The target is a resolvase helix-turn-helix domain-containing protein from Alphaproteobacteria, possibly just one domain of it. The binder is a nanobody.

Target sequence: MTQYDPAPAIALIASIQTQLDRLKALVQTSQATPDPKDARNKLPDGKLTPRGVEVCYRLFDAGKTRYAVSEAMGISYGAATYRYGAWEKEGGPDREKQPLA

Starting nanobody: QVQLQESGGGLVQPGGSLRLSCAASGLTFSTYHMGWFRQAPGKEREFVAMIDASGGSTDYADSVKGRFTISRDNGKNTVYLQMDSLKPEDTAVYYCAAEDTSSSGYLSPREYLSWGQGTQVTVSS

The predicted pose of the binder on its target:
Amino acid sequence: MTQYDPAPAIALIASIQTQLDRLKALVQTSQATPDPKDARNKLPDGKLTPRGVEVCYRLFDAGKTRYAVSEAMGISYGAATYRYGAWEKEGGPDREKQPLA
Amino acid sequence: QVQLQESGGGLVQPGGSLRLSCAASGLTFSTYHMGWFRQAPGKEREFVAMIDASGGSTDYADSVKGRFTISRDNGKNTVYLQMDSLKPEDTAVYYCAAEDTSSSGYLSPREYLSWGQGTQVTVSS
Repeated sequence: MTQYDPAPAIALIASIQTQLDRLKALVQTSQATPDPKDARNKLPDGKLTPRGVEVCYRLFDAGKTRYAVSEAMGISYGAATYRYGAWEKEGGPDREKQPLA
Repeated sequence: QVQLQESGGGLVQPGGSLRLSCAASGLTFSTYHMGWFRQAPGKEREFVAMIDASGGSTDYADSVKGRFTISRDNGKNTVYLQMDSLKPEDTAVYYCAAEDTSSSGYLSPREYLSWGQGTQVTVSS
């Protein structure tokens, strides 16, 4: 009667879990707190790029006021207020976060 | 040209209340975000509160949340700041500010604001 040895399978499971943790950390690092003054956040005319919109949303995720976001990103209070409304409609802190390029 | 006139400042004891008013002219009031800033002696002007053009969304500095309430009356072209539970740290000149909703974020936020002349609030025994 051949005895089943689960040790190789358990070791493989542990290795997969480790690699998933590493992948999760890599994804989280790519979504780390971005620089609100990064030149990629705005077009030459001052409008937010898709990257800038996600940076703005991450500042709202952190609990920043609309005025604080306007100062940090160099946008008007009106632009920050518009973004705040859109952020809420998309689910606020529970929204699907977008990758930063 | 936008003109903003603050009123309602004065001397009040700690724990007291004041209501500031800002009458606006030379603008279509309903298209302006309105707010209050303050400047204590030797300090930079700081954000206190803002209310959006529709009146449906307000924003407050952490130091005043729960104590101050901003409101607006578009029929009177006036924004108000109800200040309760006043502390000596609230002593400052309070400025009304206005930003046109047509602002798109092309310039620094401070460049979009029109300012009043200020009203003094003093909280002291």

The site spans helical target residues, including Arg66, Tyr67, Glu71 and Tyr77, and loop residues such as Lys47 and Ser76. Numbering runs sequentially along each chain, without an antibody scheme. Every structure and outcome here is computed, and none is measured.

At the start, nanobody Phe37 and Phe47 rest against target Tyr67, while His33, Met50 and Glu99 meet target Tyr77. Nanobody Asp59 and Arg110 form salt bridges with target Arg66 and Glu71, respectively. Substitutions are always in the nanobody, and each candidate is compared with the baseline, the best design so far.

## Candidate 1

Threonine 101 to glutamate, tyrosine 106 to threonine and proline 109 to valine together leave the prediction about level, so the baseline stays. Position 106 gives up its hydrogen bond to target Lys47, while Val109 shifts toward target Tyr67 and Tyr77. Position 101 makes no steady contact either way.

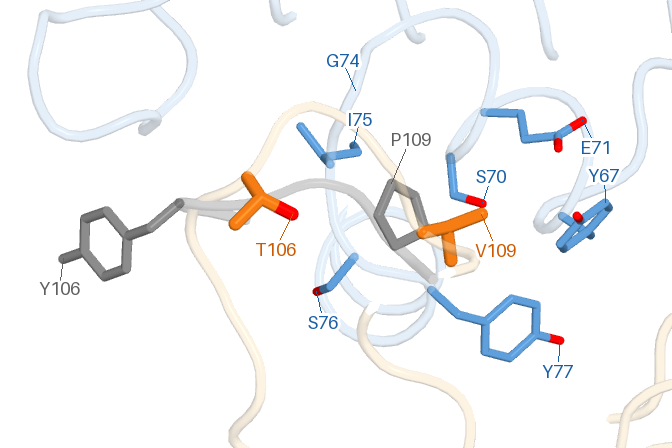
Proline 109 to valine and tyrosine 106 to threonine (old side chains gray, new orange), with target residues including Tyr67, Gly74 and Tyr77 in blue. Here and below, any dashes link polar atoms that lie close in one sampled model; the description keeps to bonds found in a majority of the models.

## Candidate 2

With glutamate 99 to arginine, serine 103 to glycine and tyrosine 112 to serine, the nanobody is predicted to bind more weakly. No reliable pose emerges. Glu99 hydrogen-bonds to the backbone of target Tyr77 and Gly78, a role arginine probably cannot fill, though shrinking Tyr112 beside target Ser76 may also matter.

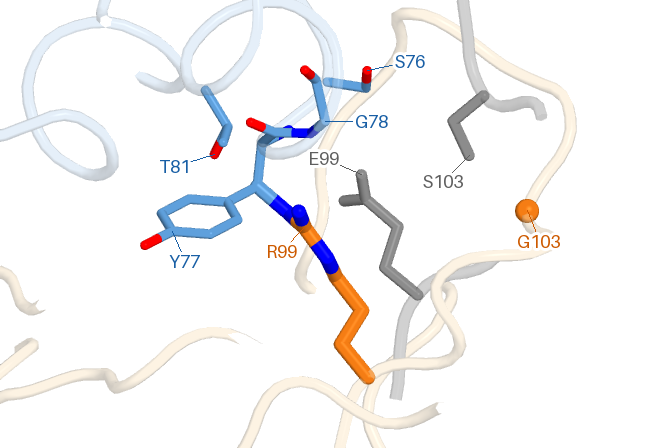
Glutamate 99 to arginine and serine 103 to glycine, with target Ser76, Tyr77 and Gly78.

## Candidate 3

Aspartate 52 to tyrosine, threonine 58 to serine and serine 103 to aspartate come out behind in the prediction. Originally, Asp52 and Ser103 only graze the target, and Thr58 bonds to target Arg66 through backbone. The candidate's placement is uncertain, leaving the cause open.

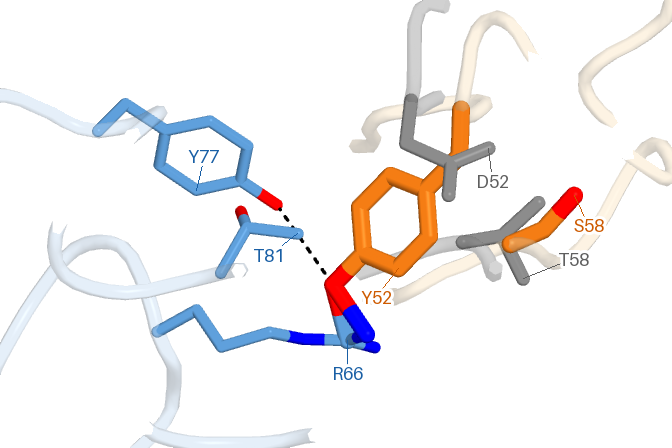
Aspartate 52 to tyrosine and threonine 58 to serine, with target Arg66, Tyr77 and Thr81.

## Candidate 4

Threonine 31 to asparagine, threonine 58 to leucine and tyrosine 106 to threonine have a positive predicted effect, and all enter the baseline. Position 31 stays off the interface, Leu58 keeps the backbone bond to target Arg66, and nanobody His33 gains contact with target Gly78. Thr106 only brushes the target loops, so the tyrosine's bond to Lys47 appears dispensable. No single substitution can take the credit.

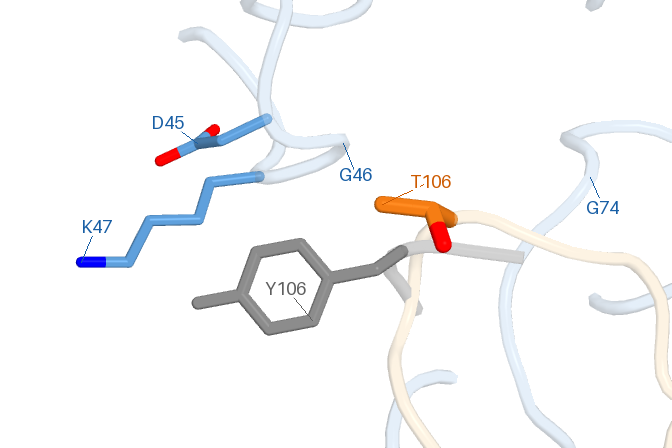
Tyrosine 106 to threonine, with target Asp45, Gly46, Lys47 and Gly74.

## Candidate 5

Histidine 33 to glutamate is expected to hurt greatly. His33 lies against target Tyr77 and Gly78, whereas the glutamate version finds no dependable pose. Losing the ring may remove useful packing, and a new negative charge near nanobody Glu99 may add repulsion.

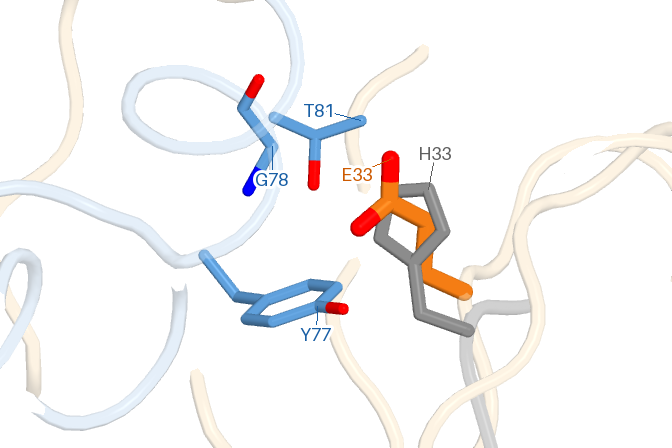
Histidine 33 to glutamate, with target Tyr77, Gly78 and Thr81.

## Candidate 6

Tyrosine 112 to leucine is predicted to bind far more tightly and joins the baseline. Both side chains touch target Ser76, so the contacts do not explain the gain. Perhaps the smaller hydrophobic residue fits more comfortably.

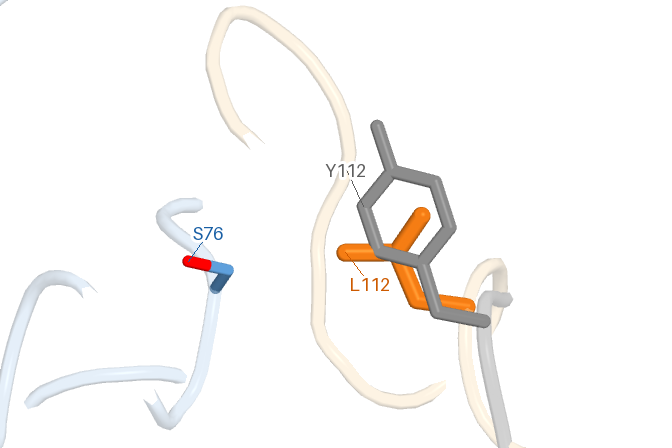
Tyrosine 112 to leucine, with target Ser76.

## Candidate 7

The predicted effect of leucine 58 to threonine, threonine 101 to proline and serine 104 to aspartate is negative. The backbone bond to target Arg66 survives, but position 104 leaves target Ser76, and nanobody Asp59 loses the baseline's hydrogen bond to target Tyr77. Pro101 has no steady target contact, though it could reshape CDR3, the third binding loop.

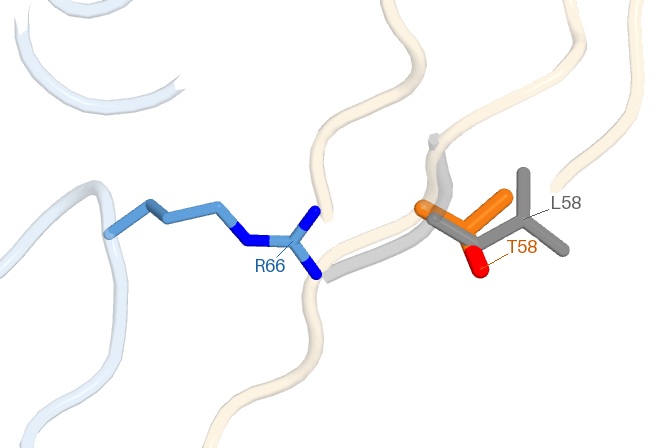
Leucine 58 to threonine, with target Arg66.

## Candidate 8

Histidine 33 to lysine, aspartate 59 to threonine and glutamate 99 to glutamine fall far behind in the prediction, without a trustworthy pose. All three original residues contact target Tyr77. Asp59 also pairs with target Arg66, a salt bridge that neutral threonine cannot make. Any of these changes could be responsible.

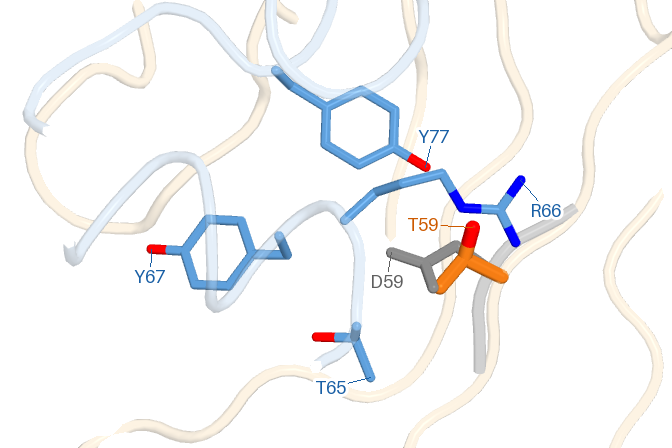
Aspartate 59 to threonine, laid onto the earlier design's pose, with target Thr65, Arg66, Tyr67 and Tyr77.

## Candidate 9

Serine 104 to leucine with proline 109 to leucine is far inferior by the score. Position 109 leaves target Ser70 and Glu71, position 104 leaves target Ser76, and nanobody Asp59 loses its bond to target Tyr77. The bulkier side chains may displace the loop.

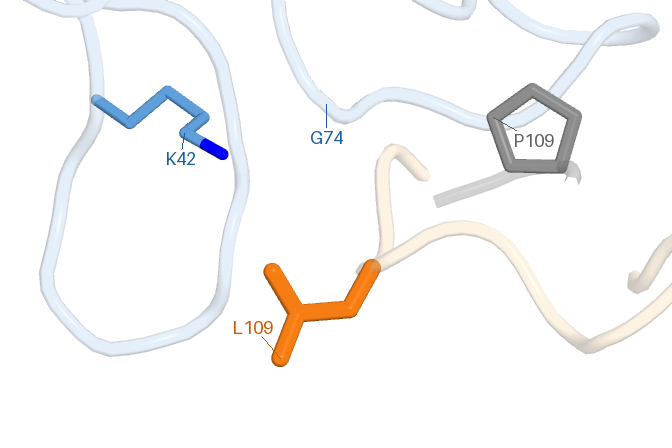
Proline 109 to leucine, with the old binder laid onto the new pose, and target Lys42 and Gly74.

## Candidate 10

Proline 109 to valine alone makes little predicted difference and is not kept. Valine preserves the packing against target Ser70 and Glu71 and adds Tyr67. A compact nonpolar side chain seems sufficient here, even without proline's ring.

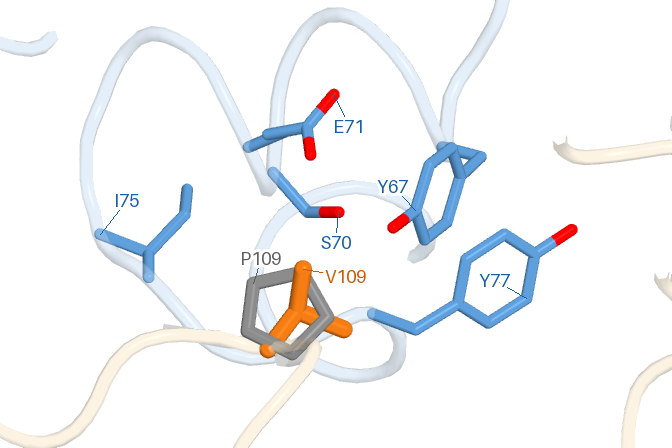
Proline 109 to valine, with target residues including Tyr67, Ser70 and Glu71.

## Candidate 11

Aspartate 52 to leucine, serine 102 to aspartate and threonine 106 to leucine are predicted to weaken binding sharply. Leu52 gains packing against target Thr81, and Leu106 against target Asp45 and Gly46, while Asp102 makes no steady contact. Nanobody His33 loses target Gly78. More contact need not help, perhaps because these leucines meet polar surface.

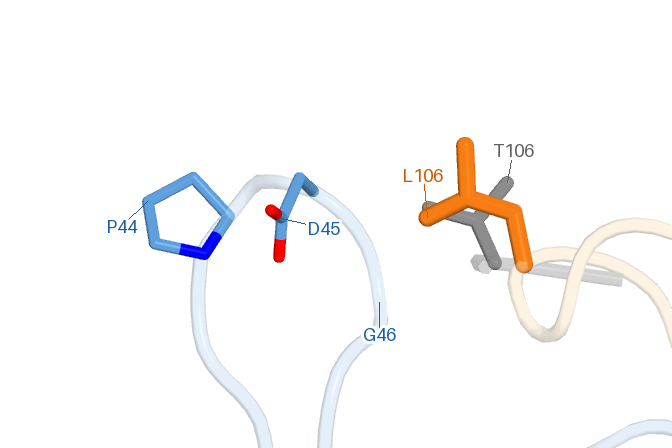
Threonine 106 to leucine, with target Pro44, Asp45 and Gly46.

## Candidate 12

Serine 103 to aspartate, proline 109 to valine and leucine 112 to alanine have a strongly negative predicted effect. Positions 103 and 112 lose target Ser76, and Val109 slips off target Ser70 and Glu71. Since valine alone is tolerated, suspicion falls on the short alanine, the new charge or the combination.

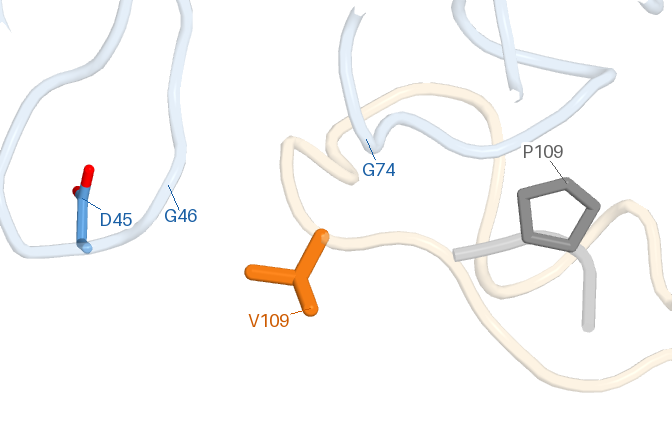
Proline 109 to valine, with the old binder laid onto the new pose, and target Asp45, Gly46 and Gly74.

## Candidate 13

Leucine 58 to threonine, serine 103 to proline and serine 108 to glycine are expected to hurt badly. The backbone bond to target Arg66 persists, but Pro103 leaves target Ser76 and Gly108 only skims target Ile75. Nanobody His33 loses target Gly78, and Asp59 its bond to target Tyr77. Proline and glycine alter backbone flexibility, which may unsettle CDR3.

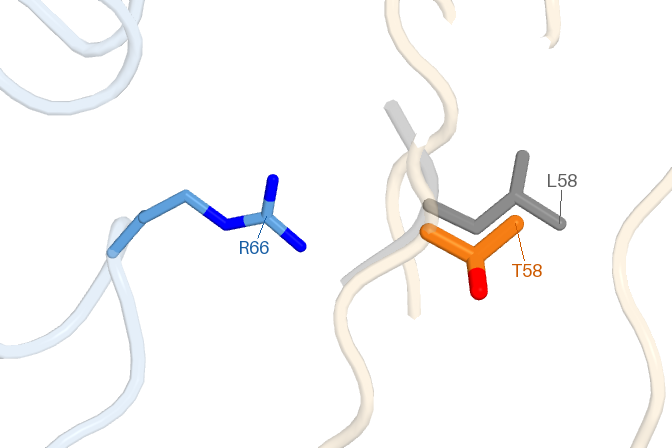
Leucine 58 to threonine, with target Arg66.

## Candidate 14

After methionine 50 to leucine, glutamate 99 to lysine and glycine 105 to threonine, predicted binding is much weaker. The model settles on no clear pose. Met50 and Glu99 both meet target Tyr77, and lysine cannot accept backbone hydrogen bonds as glutamate can. Gly105 has only glancing contacts to lose.

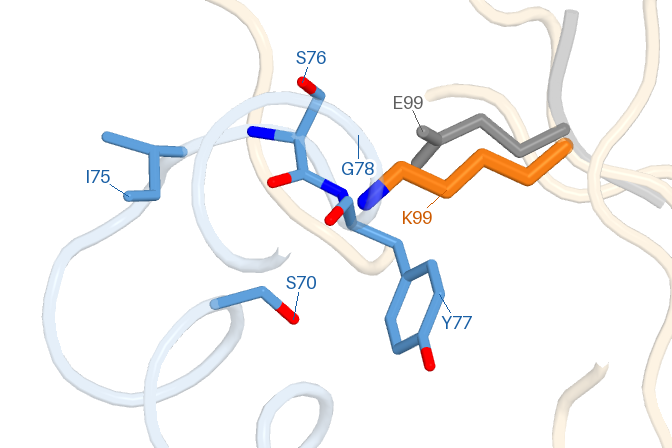
Glutamate 99 to lysine, laid onto the earlier design's pose, with target residues including Ser76, Tyr77 and Gly78.

## Candidate 15

Methionine 50 to serine, glutamate 99 to serine and threonine 106 to proline come out far behind in the prediction. The pose is again unresolved. Serines are probably too short to supply the packing and hydrogen bonds around target Tyr77, while proline may constrain the loop.

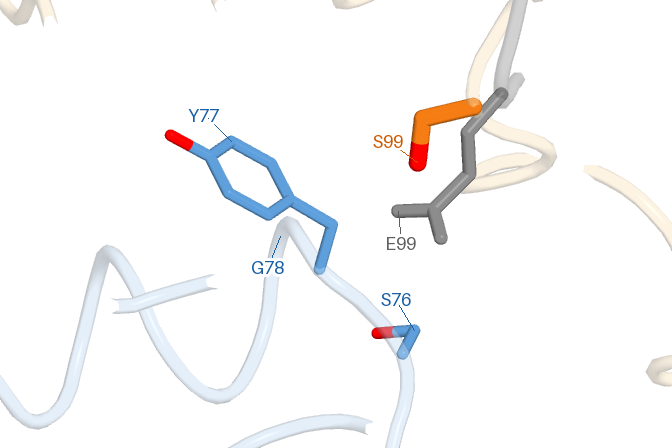
Glutamate 99 to serine, laid onto the earlier design's pose, with target Ser76, Tyr77 and Gly78.

## Candidate 16

Serine 104 to aspartate with glycine 105 to arginine is predicted to bind more tightly, and both enter the baseline. Asp104 still just grazes target Ser76. Arg105 packs against target Ala79, and both it and nanobody Leu107 form backbone-to-backbone hydrogen bonds with Ser76. Nanobody Thr106 settles against target Gly46 and Lys47. This suggests a better-seated loop, though neither substitution is tested alone.

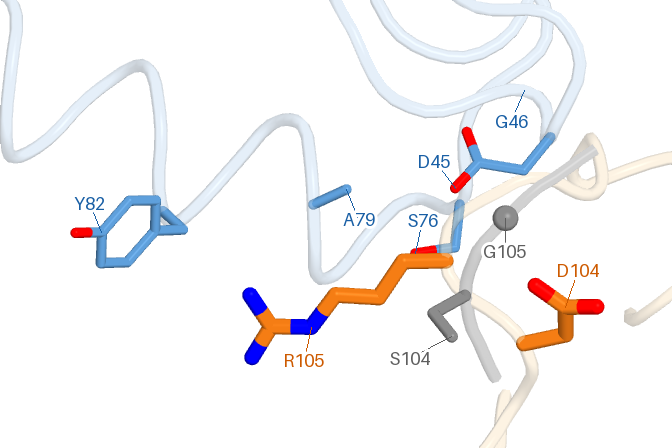
Glycine 105 to arginine and serine 104 to aspartate, with target residues including Ser76, Ala79 and Tyr82.

## What the target wants

Candidate 16 is the best overall, far ahead of the start in the prediction and with a confidently modelled interface. It carries Asn31, Leu58, Asp104, Arg105, Thr106 and Leu112.

Final nanobody: QVQLQESGGGLVQPGGSLRLSCAASGLTFSNYHMGWFRQAPGKEREFVAMIDASGGSLDYADSVKGRFTISRDNGKNTVYLQMDSLKPEDTAVYYCAAEDTSSDRTLSPRELLSWGQGTQVTVSS

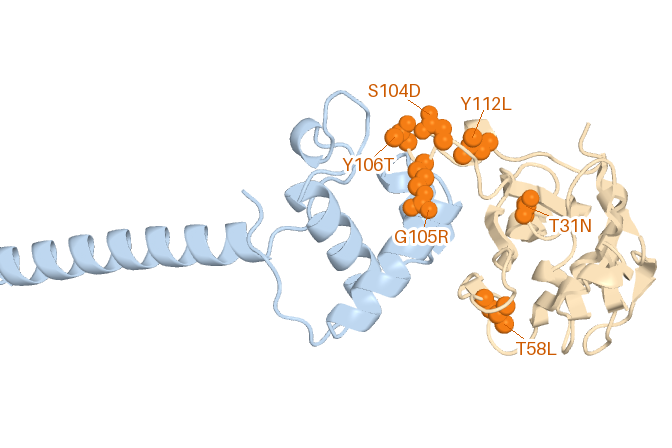
The final complex, target pale blue and nanobody pale orange, with side chains that differ from the start as orange spheres.

The predictions favor keeping His33, Met50 and Glu99 around target Tyr77, providing a ring, flexible packing and a hydrogen-bond acceptor. They also favor acidic Asp59 opposite target Arg66. Of these, only His33 is changed in isolation. Aromatic Phe37 and Phe47 against target Tyr67, and basic Arg110 opposite target Glu71, persist but are untested.

In CDR3, the predictions favor leucine over tyrosine at 112, proline or valine at 109, and Asp104 with Arg105 in a loop that bonds to the backbone of target Ser76. They argue against glutamate at 33 and, less directly, against replacing Glu99, shrinking Leu112, putting leucine at 106 or 109, or adding prolines to this loop.